Side-chain substitutions in a nanobody against the KEOPS Pcc1-like subunit

The target, a Pcc1-like subunit of the KEOPS complex from Methanobacteriales: MKIKATITFCYQNDKQAEVAFKSLLPDNMGYLESRQSHNSLICNLKGKSLKTILSTADDLIFSEMLVEKVLEIQ

The starting binder, a nanobody (VHH) of 118 residues: QVQLVESGGGMVQPGGSLRLSCAASGFIISDWALSWVRRAPGKGPEWVSTIARSGGIINYADSVKGRFTISRDNAKNTLYLQMNSLKPEDTALYYCAALDPDTLVLHWGQGTQVTVSS

The site is mostly helical. One target helix carries the acidic Asp58 and Asp59, followed by a largely hydrophobic face of Phe62, Met65, Leu66 and Val70, with Lys69 among them. Target residues between Lys22 and Leu32 lie alongside. The nanobody covers this surface with its three CDR loops and part of its framework. Numbering runs sequentially along each chain and follows no antibody scheme.

All structures here, and the effect of every substitution, are computed predictions rather than measurements. Each mutant is built on and compared with the current lead, which at first is the starting binder.

Carrying R53Y, the binder forms a predicted interaction with the target that is weaker than that of the starting design. Its Arg53, in CDR2, makes a salt bridge to target Asp58 and rests against Phe62. Tyrosine cannot supply that charge, a plausible cause, although the mutant's placement is too uncertain to show new contacts.

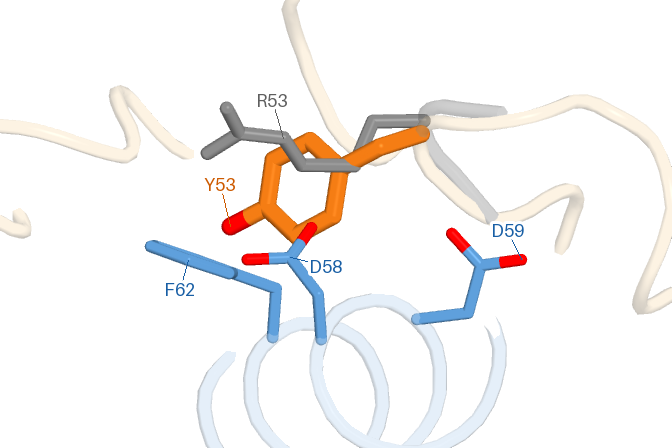
R53Y laid onto the earlier design's pose, with the old side chain gray, the new one orange, and target Asp58, Asp59 and Phe62 blue. The close-ups each come from a single predicted structure, whose polar contacts are dashed; the text goes by what most predictions agree on, which may be fewer bonds.

L34T/I57L leaves the nanobody a stronger predicted binder, and it becomes the current lead. Position 34, in CDR1, only grazes target Leu66 with either residue. In CDR2, Leu57 keeps isoleucine's hydrophobic contacts with target Met29, Leu32 and Leu60 but in this model leaves Asp59, while binder Lys65 loses its salt bridge to target Asp27. These contacts do not explain the gain, and neither substitution can take sole credit.

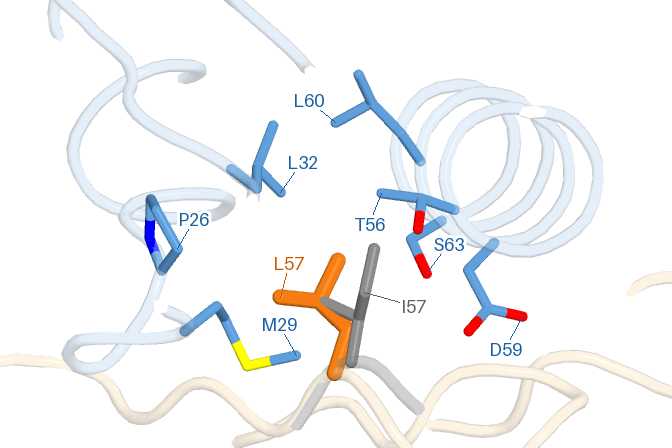
I57L among target Pro26, Met29, Leu32, Asp59 and Leu60.

The R53Y mutant of this new lead should bind the target far less avidly than its parent. Again the arginine that pairs with target Asp58 is removed, and again no reliable binding geometry emerges. The penalty thus appears in both backgrounds.

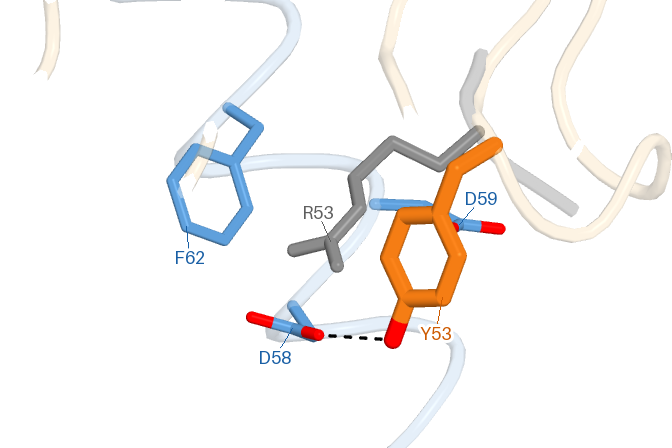
R53Y beside target Asp58, Asp59 and Phe62.

With G56A/L99W, the modelled interaction is far weaker than that of the current lead. Gly56 in CDR2 only brushes the target, whereas Leu99 in CDR3 sits among target Phe62, Met65, Leu66 and Lys69. Tryptophan may be too bulky there, or alanine may strain the CDR2 turn. The mutant cannot be placed with confidence, so both possibilities stay open.

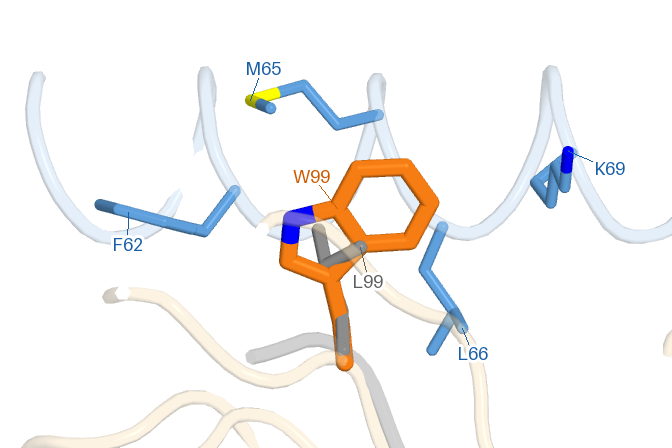
L99W with target Phe62, Met65, Leu66 and Lys69.

R53F/A97F makes the nanobody a much weaker predicted binder. Phe53 gives up the charge facing target Asp58, and Phe97 puts a ring at the base of CDR3, where alanine scarcely reaches target Leu66 and Val70. Lost charge and crowding could both contribute, but there is no dependable pose in which to check.

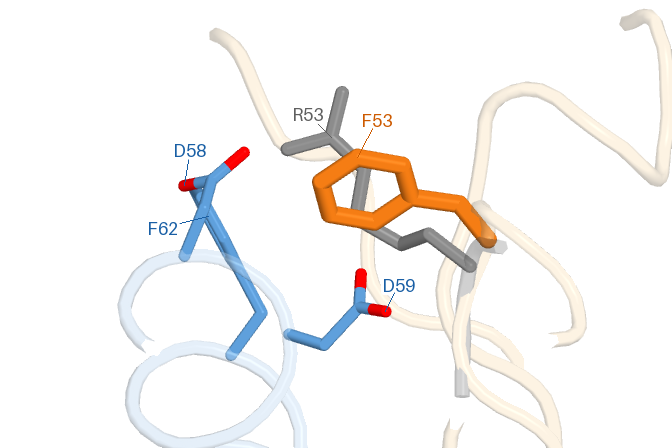
R53F near target Asp58, Asp59 and Phe62.

The S35T/R53I mutant is expected to bind less avidly than the current lead. Thr35 in CDR1 touches target Leu66 as serine does. Ile53 still meets target Phe62 but cannot pair with Asp58, and binder Ala33 loses its own contact with Phe62. Hydrophobic contact at position 53 seems a poor replacement for the salt bridge, though Thr35 may share the cost.

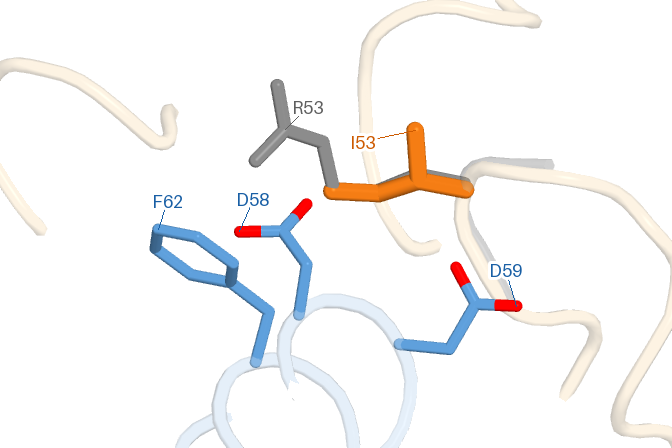
R53I next to target Asp58, Asp59 and Phe62.

Carrying A33V, the binder forms a stronger computed interaction than the current lead, and the substitution is kept. In the lead, Ala33 of CDR1 contacts only target Phe62, while valine reaches Leu66 too. Binder Leu106 also gains Leu66, although Leu99 leaves Phe62. The added methyl groups probably fill spare room against the hydrophobic face of the helix.

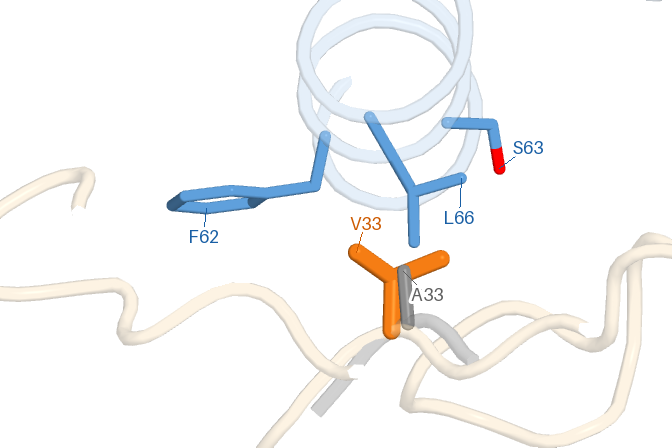
A33V with target Phe62, Ser63 and Leu66.

T34F/L57N leaves a far weaker binder in the prediction. Phe34 stays at the fringe of target Leu66. In the current lead, Leu57 lies against target Pro26, Met29, Leu32, Asp59 and Leu60, and asparagine trades all this for a hydrogen bond to Asp59. The binder shifts, and its Asn59 loses target Ser23, Leu24 and the Leu25 backbone. A polar amide probably suits this greasy patch badly, though Phe34 could also disturb the fold.

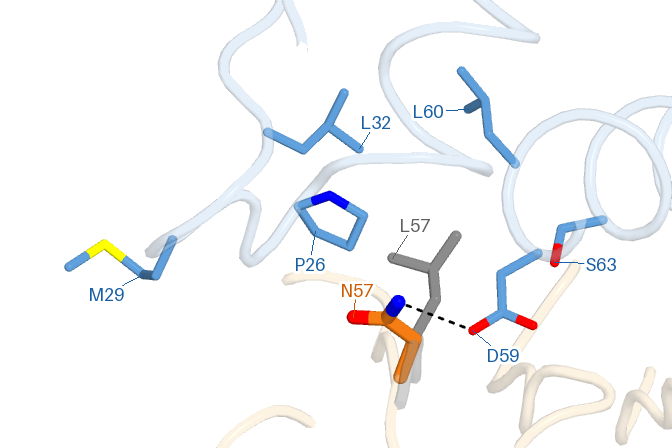
L57N among target Pro26, Met29, Leu32, Asp59 and Leu60.

The L57H/L99Y mutant is predicted to bind less avidly than the current lead. His57 retains target Pro26 and Asp59 but loses Met29, Leu32 and Leu60. Tyr99 adds target Phe62, while binder Leu104 loses its backbone hydrogen bond to target Lys69. New contacts from binder Ile58 and Tyr60 to target Asp27 apparently do not make up for replacing the leucines.

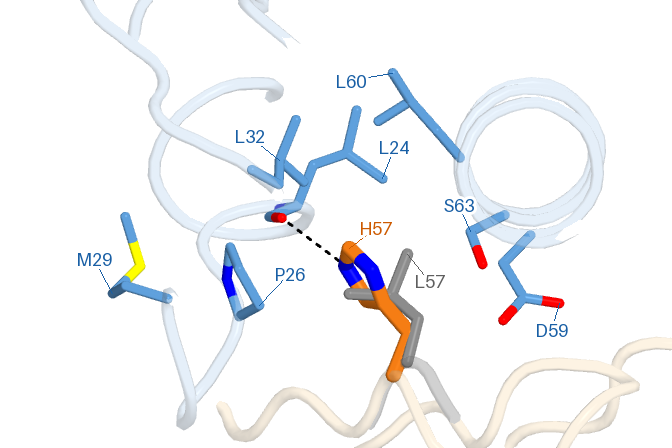
L57H with target Pro26, Met29, Leu32, Asp59 and Leu60.

With P101W, the predicted interaction roughly matches that of the current lead, which keeps its proline. Either residue at this CDR3 position leans on target Phe62. The large indole finds no additional partner, which may be why its extra surface brings no benefit.

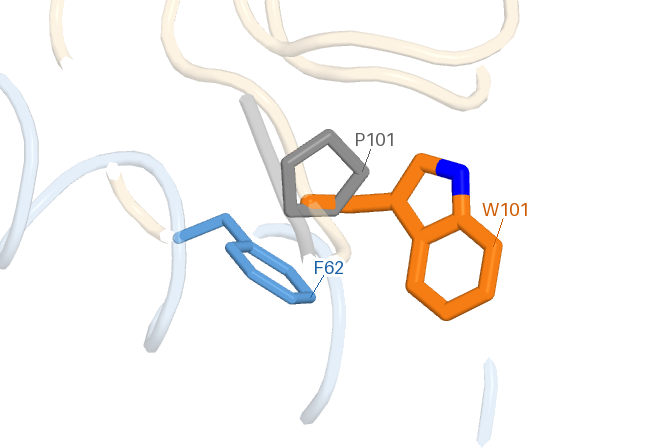
P101W beside target Phe62.

S35A/G56R yields a stronger predicted binder, and both substitutions pass into the current lead. Ala35 preserves the contact with target Leu66 while shedding a hydroxyl. Where glycine hardly meets the target, Arg56 lies against Tyr31 and hydrogen-bonds to Ser55 and Thr56, although binder Leu57 loses target Pro26. Arginine's reach to this polar rim is an appealing explanation, but its effect is not separated from that of Ala35.

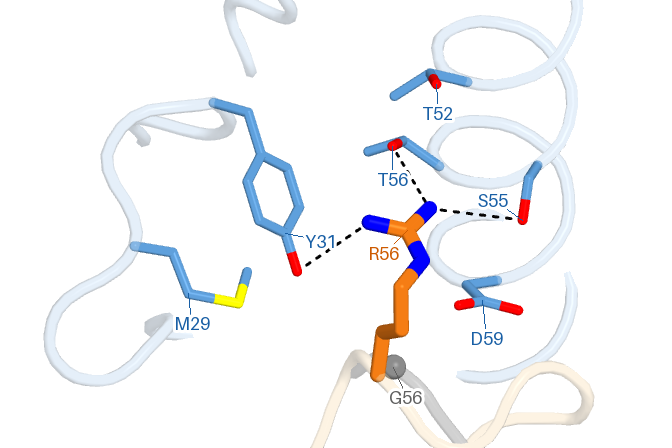
G56R with target Met29, Tyr31, Ser55, Thr56 and Asp59.

The A52K mutant is expected to bind far less avidly than the current lead. Ala52 in CDR2 sits against target Asp59. Lysine touches Asp59 and Ser63 without forming a salt bridge, while binder Leu57 loses target Leu32 and Leu60, and framework Trp47 loses target Val67. The long side chain seems to pry neighbouring contacts apart, even though its charge looks complementary.

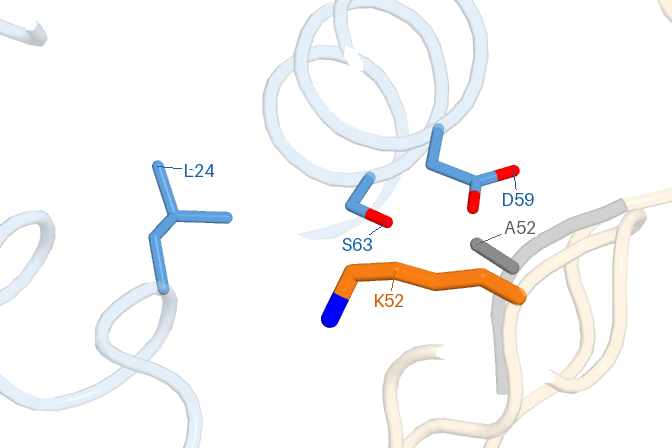
A52K near target Leu24, Asp59 and Ser63.

Carrying S54K/L106W, the binder forms a much weaker modelled interaction than the current lead. Lys54 in CDR2 loses serine's side-chain hydrogen bond to target Asp59 but keeps the backbone one, and its neighbours add others. In CDR3, Leu106 rests on target Leu66 and Lys69, whereas tryptophan finds no stable contact. Binder Val33 and Ala35 also lose target Leu66, and Val37 loses target Val70, suggesting that the hydrophobic face has loosened.

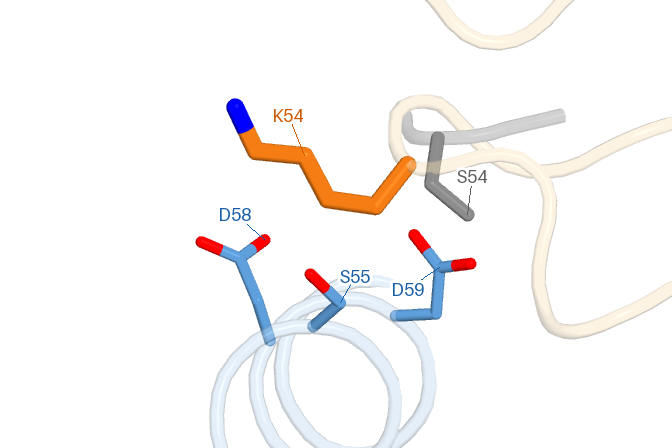
S54K beside target Ser55, Asp58 and Asp59.

L99H/L104I leaves the nanobody a far weaker predicted binder. Ile104 in CDR3 keeps leucine's contact with target Met65 and its backbone hydrogen bond to Lys69. His99 retains target Met65, Leu66 and Lys69, adding Phe62 and a hydrogen bond to Lys69, while binder Trp47 loses target Val67. The contacts hardly explain so large a drop. Burying a polar imidazole may be costly, but Ile104 cannot be excluded.

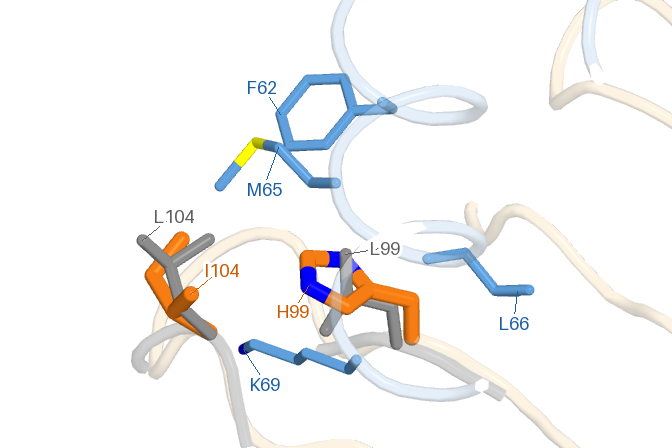
L99H/L104I with target Phe62, Met65, Leu66 and Lys69.

The S54K mutant is predicted to bind about as well as the current lead, so Ser54 stays. Lysine lies along target Ser55, Asp58 and Asp59, and new backbone hydrogen bonds from binder Arg53 and Gly55 to Asp59 may offset the missing hydroxyl. Since S54K alone is neutral, L106W is the likely source of the loss in S54K/L106W.

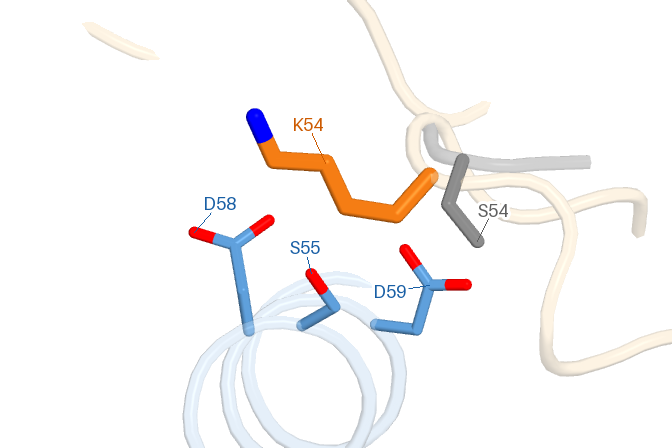
S54K with target Ser55, Asp58 and Asp59.

With R53L, the computed interaction is weaker than that of the current lead. Leu53 keeps target Phe62 and makes a backbone hydrogen bond to Asp59, and binder Val33 gains target Ser63, but the salt bridge to Asp58 is gone. As a single substitution with readable contacts, this gives good reason to think that arginine's charge matters.

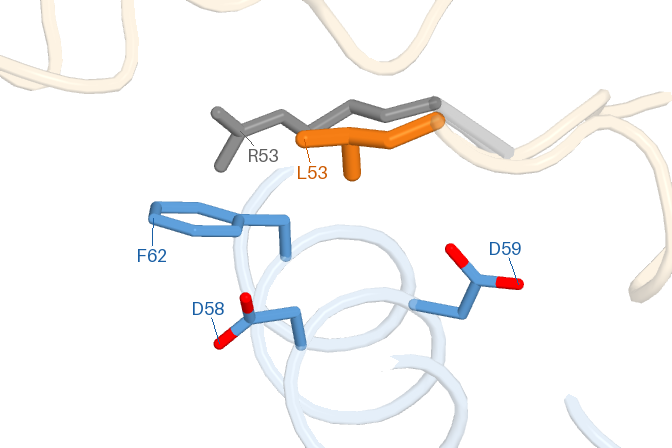
R53L near target Asp58, Asp59 and Phe62.

T50W/N59S, both in CDR2, gives a much weaker predicted binder. Thr50 makes only glancing contact, whereas Trp50 presses on target Leu24 and Ser63 and hydrogen-bonds to the Ser23 backbone. Ser59 bonds to the target backbone at Ser23 and Leu25 but lacks asparagine's packing against Ser23 and Leu24. Further hydrogen bonds appear at target Asp27 and Asn28, yet binder Leu57 loses target Leu60. The indole may act as a wedge, though the contacts alone do not account for the drop.

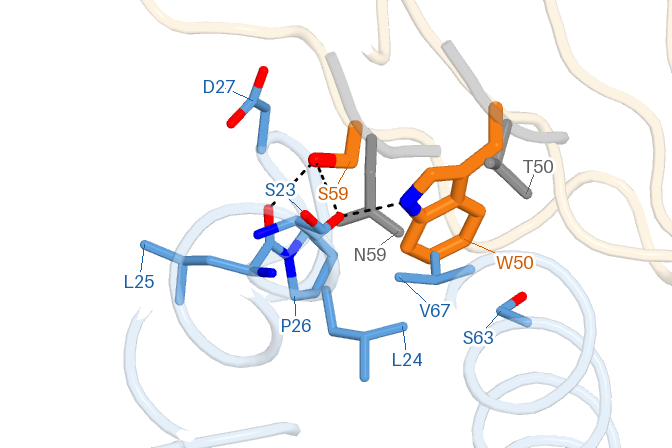
T50W/N59S with target Ser23, Leu24, Leu25, Asp27 and Ser63.

The V33M/T50S mutant is expected to bind less avidly than the current lead. Met33 adds target Ser63 to Phe62 and Leu66, and Ser50 merely skims target Ser23. Binder Trp47 gains target Leu66 and Val70, but Ala35 and Leu106 come away from Leu66, and Asn59 from target Leu24. Methionine may overfill the space that valine fits, although the smaller Ser50 could also contribute.

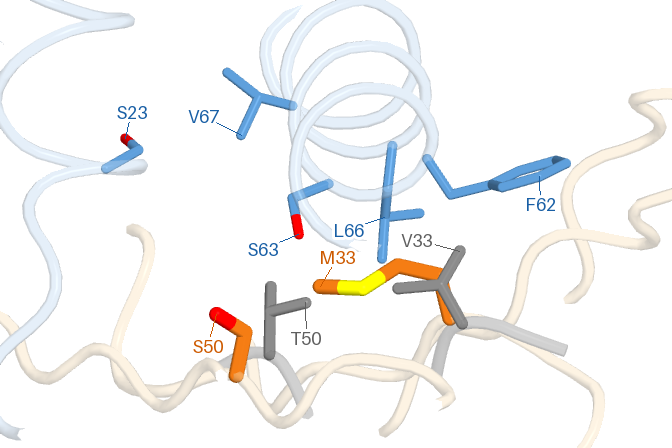
V33M/T50S with target Ser23, Phe62, Ser63, Leu66 and Val67.

The best design of the series carries A33V/L34T/S35A/G56R/I57L. It has a confidently modelled interface and is predicted to bind far more strongly than the starting binder.

Its sequence: QVQLVESGGGMVQPGGSLRLSCAASGFIISDWVTAWVRRAPGKGPEWVSTIARSGRLINYADSVKGRFTISRDNAKNTLYLQMNSLKPEDTALYYCAALDPDTLVLHWGQGTQVTVSS

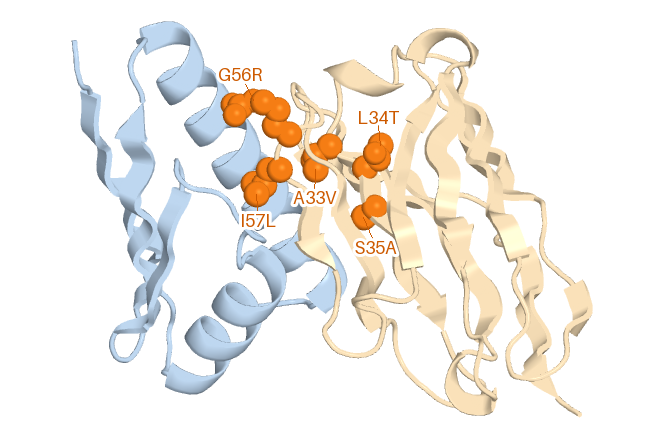
The whole final complex, with the target pale blue, the binder pale orange and the side chains that differ from the start as orange spheres.

Against the target's hydrophobic face, from Phe62 to Leu71, the predictions favor mostly small and medium aliphatic side chains: binder Val33, Ala35, Val37, Leu99, Leu104 and Leu106, flanked by framework Trp47 and Trp108. Valine at position 33 is the one gain traced to a single substitution.

In CDR2, they favor a positive Arg53 opposite target Asp58, a small Ala52 against Asp59, and hydrogen bonds to that aspartate from around position 54. The best design also has a long hydrogen-bond donor, Arg56, reaching target Ser55 and Thr56, a hydrophobic Leu57 on target Met29, Leu32 and Leu60, and Asn59 along target Ser23 to Leu25.

Lysine at binder position 54 and tryptophan at 101 are tolerated without benefit. The predictions argue against hydrophobic or aromatic replacements for Arg53 and against lysine at 52. Less certainly, because the evidence comes from paired substitutions, they disfavor polar residues at 57, rings at 50, 97, 99 and 106, and methionine at 33. On this target, they generally favor a side chain that fits the available space over a larger one that gains contacts at its neighbours' expense.